# Tuning a nanobody against a DUF4878 lipoprotein

The starting design is a 118-residue nanobody modelled against a mostly helical surface of a DUF4878 domain-containing lipoprotein from Arcobacteraceae. All structures and binding changes here are computed, not measured in the lab.

Target, possibly one domain of the protein: MKTTIKVSILALSSAILFTACGGESPKDATEKFYNSLKNGDVATFKKYSTDSTQRLMGLTFTMGCFDKDLKQENELSACMKTIFKDLNSFKVVDVKENSKVNATVIVEEKTKDNVKNNILELEKLEDQWKVSINK

Starting nanobody: QVQLVQSGGGLVQAGGSLRLSCAASVRLSDIPLMGWYRQAPGKQRELVADIIIDGSTKYADSGKGRFTISRDNAKNTVYLQMNRLKPEDTAVYYCHAPGFLDLWYDAWGQGTQVTVSS

In silico complex, binder last:
């Protein structure tokens, strides 16, 4: 099964005018998250996603890689690379910091045959921006 | 740790039906995915059907159109309804809650024999 990260659609405004004077930005965290999926970097995936996001994405990985033991990080790493092999590139095209601890990030994803935007919600927990799927 | 307790199964003539049950010791809302597998003598264990927490299902070709997986959250039980059974469906059937990192339970049911006579 080919899998795209699912995100709710939100109203948008450009927020890229803010320059952080320290710490990571929602844009930086989003890029780390996407790169972790493409590279099979389980540690970075866990760092830049909430537990609820990890639990929900477990469905994507388990259904797409049903022959792997995904308790094992090396198996999950291989699964990530398989699931996301068709994601050729991505680009953060908009960021809206809705509050000090909530942000909406728009990501343009390019596959071989398609270009589309994903809308991600991010939540700041313990001074760390994480991709948040609150469902 | 989670326990999956199976019931149902038995001997049935070809063309008949059986319903397998798999009761979980925790709420099904805490088990994002449940599956049924089967293993015939001398063969590798194979997937039969999966169901996820939102109710979406996936079926292996061998049982597609004949088998239905369902979940009853109130009874903490997942079912496999098997219709129009064939001798080739003879196997030990297992329910499974696969693990994912340290976030999901990982458990197998004890197995239930299904025997389909010709």
């Amino acid at each position: 099964m080919k899998t795209t990260i699912k995100v709710s659609i939100l109203a948008l405004s450009s927020a890229i005018l803010f320059t952080a004077c320290g710490g990571e930005s929602p844009k930086d965290a989003t890029e780390k998250f996407y790169n972790s999926l493409k590279n099979g970097d389980v540690a970075t995936f866990k760092k830049y996603s909430t537990d609820s996001t990890q639990r929900l994405m477990g469905l994507t990985f388990t259904m797409g890689c049903f022959d792997k033991d995904l308790k094992q990080e090396n198996e999950l790493s291989a699964c990530m690379k398989t699931i996301f092999k068709d994601l050729n590139s991505f680009k953060v095209v908009d960021v809206k910091e809705n509050s000090k601890v909530n942000a909406t990030v728009i990501v343009e994803e390019k596959t071989k045959d398609n270009v589309k935007n994903n809308i991600l919600e991010l939540e700041k927990l313990e001074d760390q921006w994480k991709v948040s799927i609150n469902k | 740790q989670v326990q999956l307790v199976q019931s149902g199964g038995g001997l049935v003539q070809a063309g008949g039906s059986l319903r397998l049950s798999c009761a979980a010791s925790v709420r099904l809302s805490d088990i994002p995915l449940m599956g049924w597998y089967r293993q015939a003598p001398g063969k590798q264990r194979e997937l039969v059907a999966d169901i996820i927490i939102d109710g979406s299902t996936k079926y292996a070709d061998s049982g597609k159109g004949r088998f239905t997986i369902s979940r009853d959250n109130a009874k903490n039980t997942v079912y496999l309804q098997m219709n129009r059974l064939k001798p080739e469906d003879t196997a030990v059937y297992y329910c499974h809650a696969p693990g994912f990192l340290d976030l999901w339970y990982d458990a197998w049911g004890q197995g239930t024999q299904v025997t389909v006579s010709s």

Numbering runs sequentially along each chain, without an antibody scheme. The nanobody's third binding loop, CDR3, makes most of the contacts. Its Pro98, Phe100, Leu101, Leu103 and Trp104 lie against the target, and its Asp106 forms a salt bridge with target Lys71. Pro32 and Leu33 of CDR1 and Ile52 of CDR2 gather around target Leu59 and Met63.

Each variant carries replacements in the nanobody and is compared with its parent, the best design so far.

1. What does p.Ile52Thr + p.Leu101Gln do? Result: the pair is predicted to diminish binding greatly, and the parent stays. In the parent, Ile52 rests on target Leu59 and Met63, while Leu101 meets target Lys46 and Leu76. The variant cannot be placed reliably. Adding polarity to these contacts may be the cause, but neither replacement can be singled out.

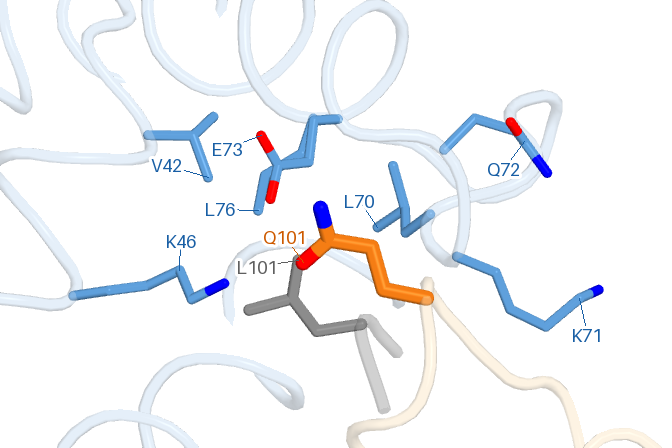
p.Leu101Gln is overlaid on the parent's pose near target Lys46, Leu70 and Leu76, with the old side chain gray, the new one orange and target residues blue. Each close-up shows one of several predicted models, with close polar atoms joined by dashes; a bond that most other predictions lack is treated as absent in the text.

2. How does p.Gly99Ala + p.Phe100Leu fare in CDR3? Result: the modelled interface deteriorates sharply, so both are dropped. Gly99 only grazes target Leu70 and Lys71, whereas Phe100 nestles among target Gly58, Phe61, Leu70 and Leu76. Leucine may fill that space poorly, or alanine may restrict the loop; there is no dependable pose to check.

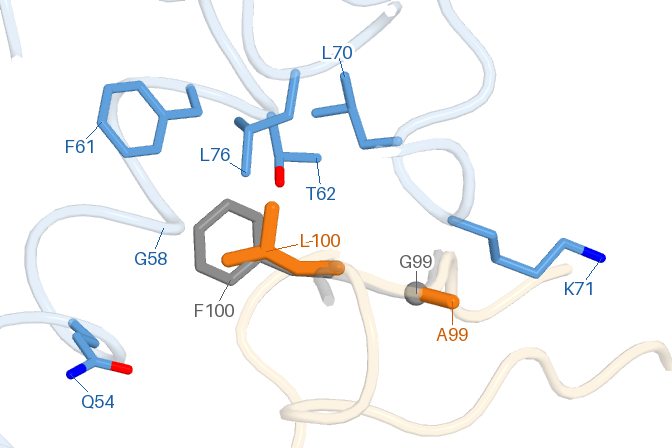
p.Gly99Ala + p.Phe100Leu is shown with target Gly58, Phe61, Leu70 and Leu76.

3. What about p.Leu101Glu? Result: it is predicted to be strongly deleterious and is discarded. Leu101 lies against target Lys46 and Leu76, and its backbone hydrogen-bonds to that of target Leu70. Glutamate could in principle pair with the lysine, yet no convincing complex emerges. This suggests that nonpolar contact matters more here than opposite charge.

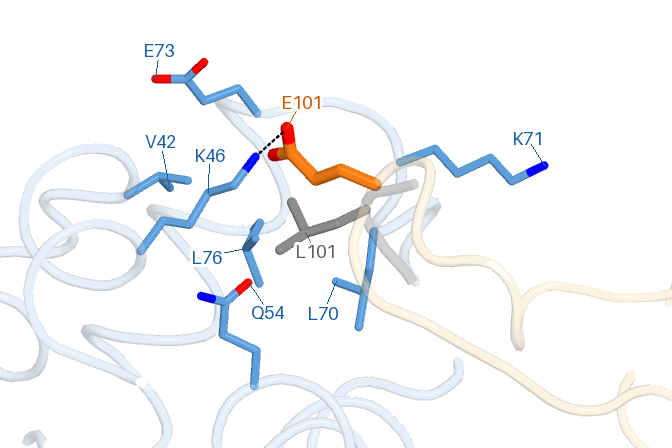
p.Leu101Glu appears beside target Lys46, Glu73 and Leu76.

4. What follows from p.Trp104Asn? Result: predicted binding diminishes steeply, and tryptophan stays. Trp104 spreads across target Arg55, Gly58, Leu59 and Thr62 and hydrogen-bonds to the Arg55 backbone. The variant's placement is uncertain. Asparagine can also donate a hydrogen bond, but is probably too small and polar to cover this stretch of helix.

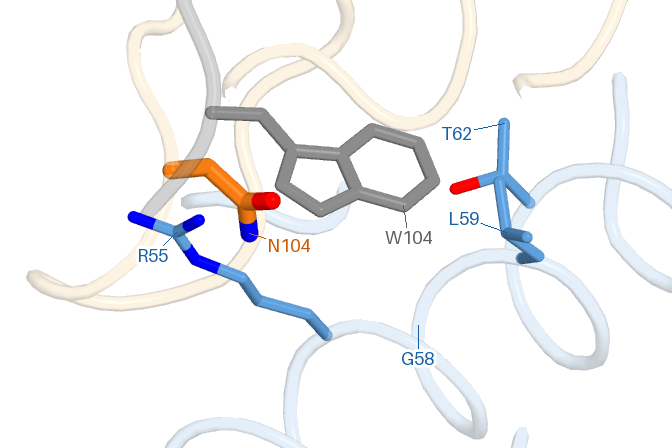
p.Trp104Asn is drawn with target Arg55, Gly58, Leu59 and Thr62.

5. How does p.Gly99Arg + p.Leu103Arg compare? Result: it is predicted to be highly deleterious, leaving the parent in place. Gly99 makes little contact, while Leu103 leans on target Gln54 and Arg55. The new arginines might be repelled by target Lys71 and Arg55, though without a trustworthy pose this is conjecture.

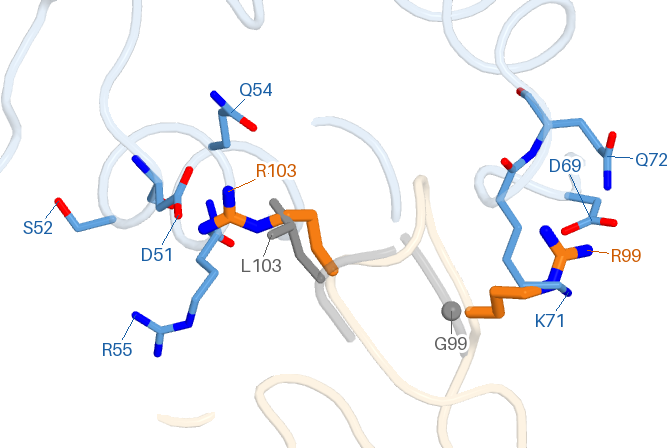
p.Gly99Arg + p.Leu103Arg is overlaid on the parent's pose near target Gln54, Arg55 and Lys71.

6. What does p.Lys58Arg do in CDR2? Result: it is predicted to boost binding, and this variant becomes the parent. The lysine only brushes target Met63 and Phe66. Arginine settles against Met63 and hydrogen-bonds to its backbone. Since the charge is unchanged, the gain probably comes from the reach and hydrogen-bond donors of arginine's flat guanidinium group.

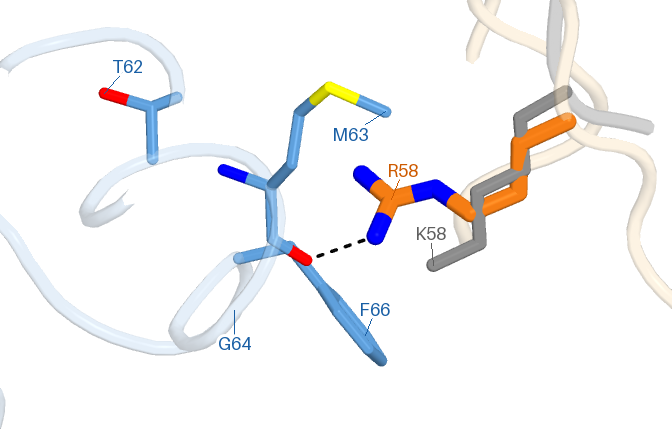
p.Lys58Arg is shown with target Met63, Gly64 and Phe66.

7. What happens with p.Gly99Tyr? Result: the modelled interface deteriorates, so glycine is kept. Tyrosine makes fuller contact with target Leu70 and Lys71, and neighbouring CDR3 residues pick up target Phe45 and Gln54. However, target Leu70 loses both its contact with nanobody Phe100 and its backbone hydrogen bond with Leu101, and nanobody Pro32 leaves target Leu59. The loop seems to trade its original seating for less useful contacts.

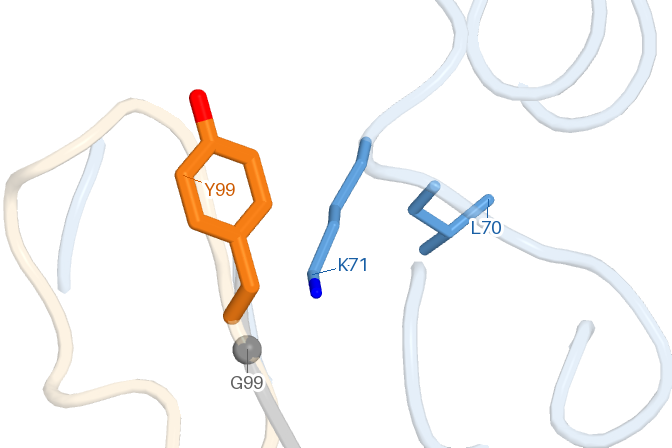
p.Gly99Tyr appears next to target Leu70 and Lys71.

8. How does p.Leu33Val + p.Asp50Leu fare? Result: the pair is predicted to be beneficial and is carried forward. In this parent, Leu33 only skims the target, and CDR2's Asp50 has no consistent contact. Val33 now rests on target Thr62 and Leu50 on target Met63 and Phe66, although nanobody Pro32 loses its hold on target Leu59. Leucine plausibly suits that nonpolar patch better than aspartate, but either replacement could account for the gain.

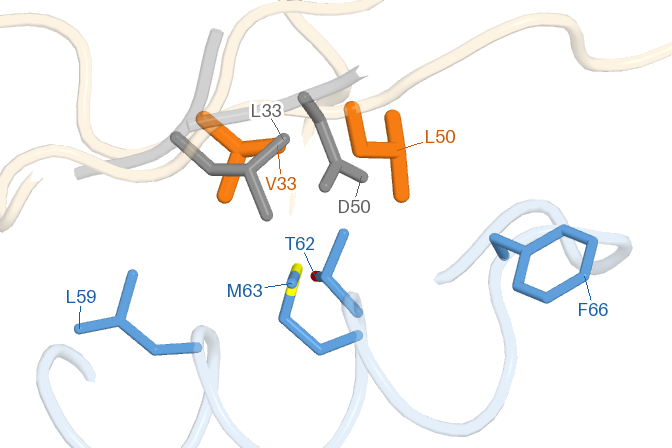
p.Leu33Val + p.Asp50Leu is drawn with target Leu59, Thr62, Met63 and Phe66.

9. What comes of p.Pro32Arg + p.Phe100Tyr? Result: binding is predicted to diminish greatly, and neither is adopted. Pro32 is now marginal beside target Leu59, while Phe100 still sits among target Phe61, Leu70 and Leu76. A hydroxyl may be unwelcome in those oily surroundings, or arginine may disturb CDR1. The variant has no reliable pose to distinguish these ideas.

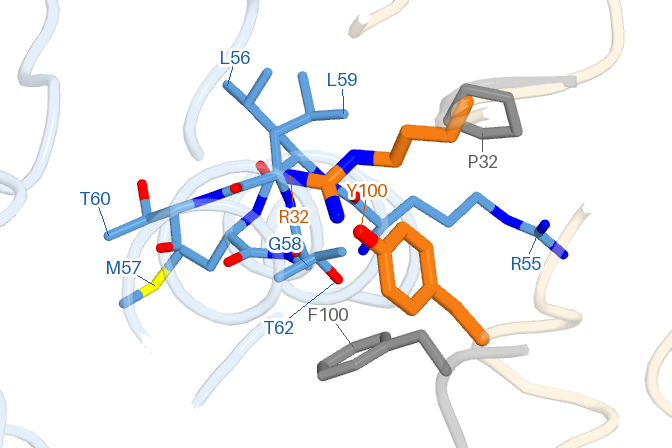
p.Pro32Arg + p.Phe100Tyr is overlaid on the parent's pose near target Arg55, Gly58, Leu59 and Thr62.

10. What is the effect of p.Leu50Ile + p.Gly99Tyr? Result: it is predicted to be deleterious, and the parent stands. Ile50 keeps leucine's contacts with target Met63 and Phe66 and adds Thr62, while Tyr99 leans on target Lys71. Nanobody Phe100 and Leu101 again lose their links to target Leu70, and Trp104 comes off target Thr62. The resemblance to variant 7 points toward the tyrosine.

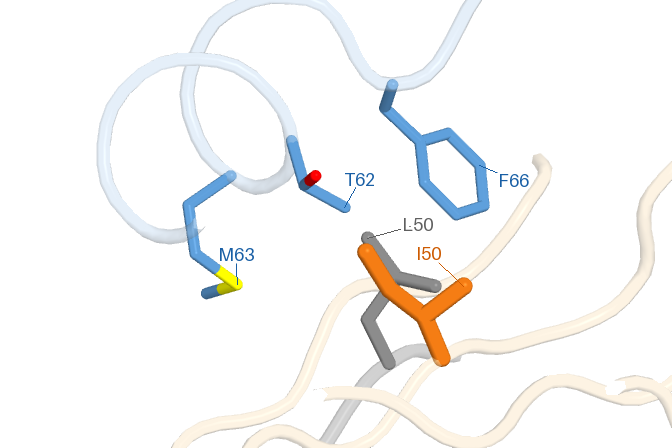
p.Leu50Ile is shown with target Thr62, Met63 and Phe66.

11. What does p.Leu101Phe do? Result: the modelled interface deteriorates severely, so leucine stays. The ring keeps contact with target Lys46 and Leu76 and adds Val42, Phe45 and Gln54, but the backbone hydrogen bond to target Leu70 disappears. Nanobody Leu50, Phe100 and Trp104 also lose target Met63, Leu70 and Thr62, respectively. Accommodating the larger side chain appears to unseat other parts of the interface.

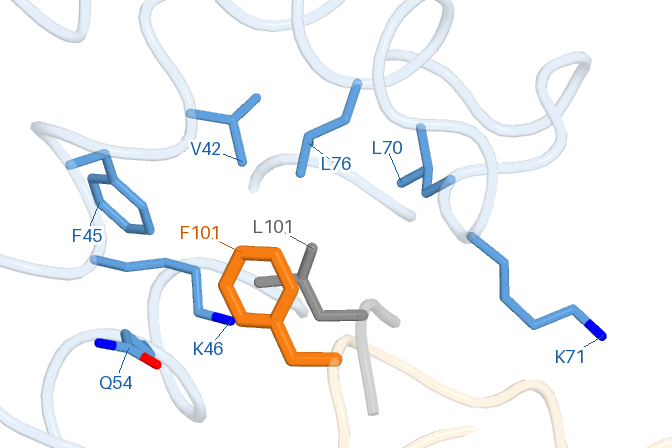
p.Leu101Phe appears among target Val42, Phe45, Lys46, Gln54 and Leu76.

12. And p.Gly99Asp + p.Leu101Phe? Result: the combination is predicted to be strongly deleterious and is set aside. The parent's Gly99 and Leu101 both lie by target Leu70, but the variant's contacts cannot be established. Phenylalanine alone already causes a large predicted loss; aspartate does not rescue it, and its own effect is unknown.

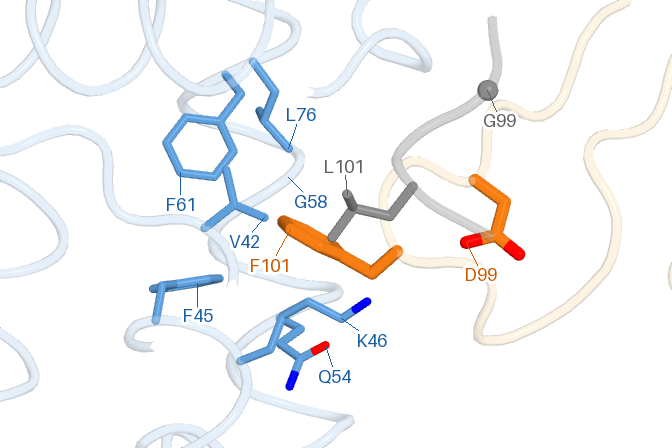
p.Gly99Asp + p.Leu101Phe is drawn with target Phe45, Lys46, Phe61 and Leu76.

13. How does p.Gly99Tyr behave on the current parent? Result: it is predicted to diminish binding and is not kept. Tyrosine engages target Lys71 more than glycine does, but nanobody Phe100 and Leu101 lose their ties to target Leu70, and Asp106 no longer rests against Lys71. Tyrosine thus suffices for a loss without the isoleucine of variant 10, probably by reseating the loop.

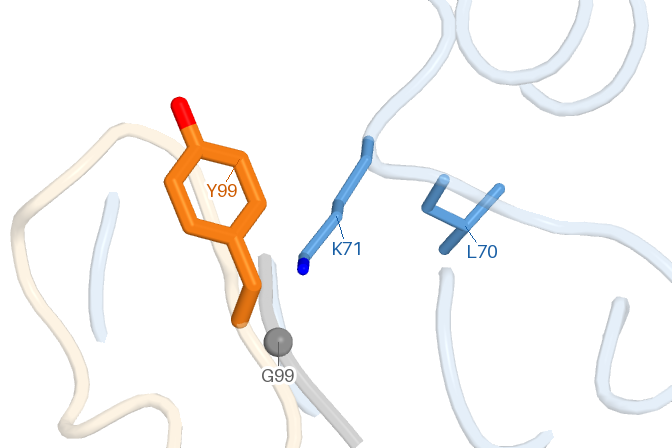
p.Gly99Tyr is shown beside target Leu70 and Lys71.

14. What about p.Ile52Val + p.Leu103Glu? Result: the modelled interface deteriorates greatly, and the parent is retained. Val52 preserves isoleucine's contacts with target Leu59 and Met63. Glu103 gives up leucine's contacts with target Gln54 and Arg55, including a backbone hydrogen bond, and sits near the negatively charged target Asp51. Repulsion and lost packing make glutamate the likelier cause, though it is not tested alone.

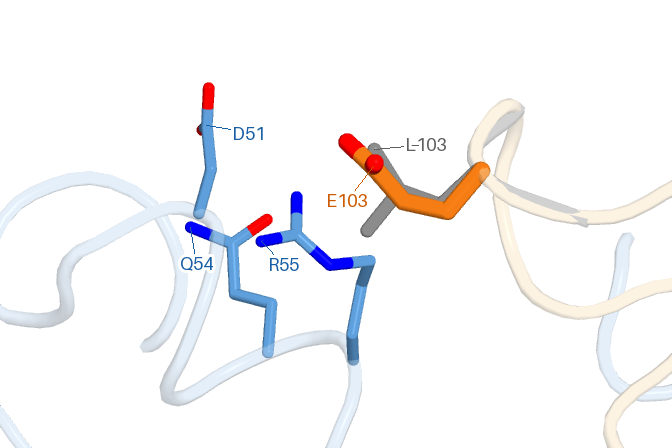
p.Leu103Glu appears with target Asp51, Gln54 and Arg55.

15. What does p.Asp54Gly + p.Tyr105Arg do? Result: the modelled interface improves, and both replacements are kept. Neither nanobody position, 54 in CDR2 or 105 in CDR3, touches the target consistently before or after. The contacts do not explain this gain.

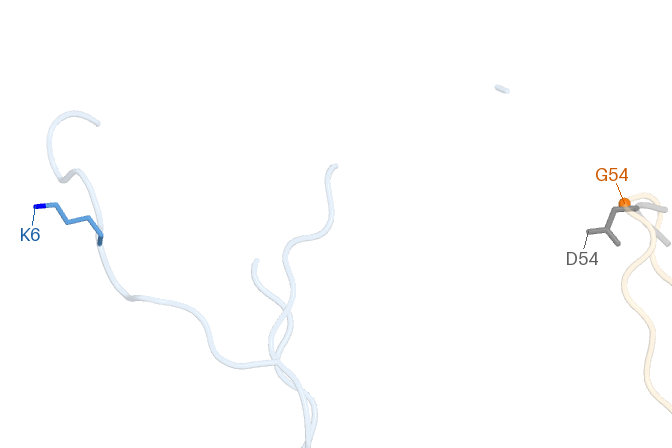
p.Asp54Gly is drawn with target Lys6.

Variant 15 is the best design overall, predicted to bind far better than the start. It carries p.Leu33Val + p.Asp50Leu + p.Asp54Gly + p.Lys58Arg + p.Tyr105Arg.

Final nanobody: QVQLVQSGGGLVQAGGSLRLSCAASVRLSDIPVMGWYRQAPGKQRELVALIIIGGSTRYADSGKGRFTISRDNAKNTVYLQMNRLKPEDTAVYYCHAPGFLDLWRDAWGQGTQVTVSS

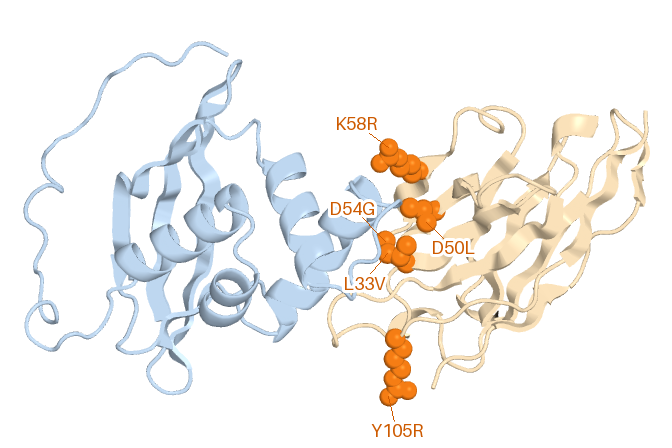
The final complex shows the target in pale blue and the nanobody in pale orange, with side chains that differ from the start as orange spheres.

What does this target want from a binder? The predictions favor keeping the original CDR3 contacts: phenylalanine at 100 among target Phe61, Leu70 and Leu76, leucine at 101 with its backbone bonded to target Leu70, and a broad tryptophan at 104 along the helix. Nanobody Pro98, Leu103 and the salt-bridging Asp106 complete this surface.

They also favor covering target Leu59, Thr62, Met63 and Phe66 with nonpolar side chains at nanobody positions 33, 50 and 52, plus an arginine at 58 that reaches the Met63 backbone. In the confidently modelled final interface, framework Tyr37 and Leu47 also engage target Phe66.

The predictions disfavor glutamate or phenylalanine at nanobody position 101, asparagine at 104 and tyrosine in place of Gly99. On the weaker evidence of paired replacements, they also argue against charge at 103 and altering Phe100. Here, extra contacts are not predicted to pay when they cost the loop its grip on target Leu70.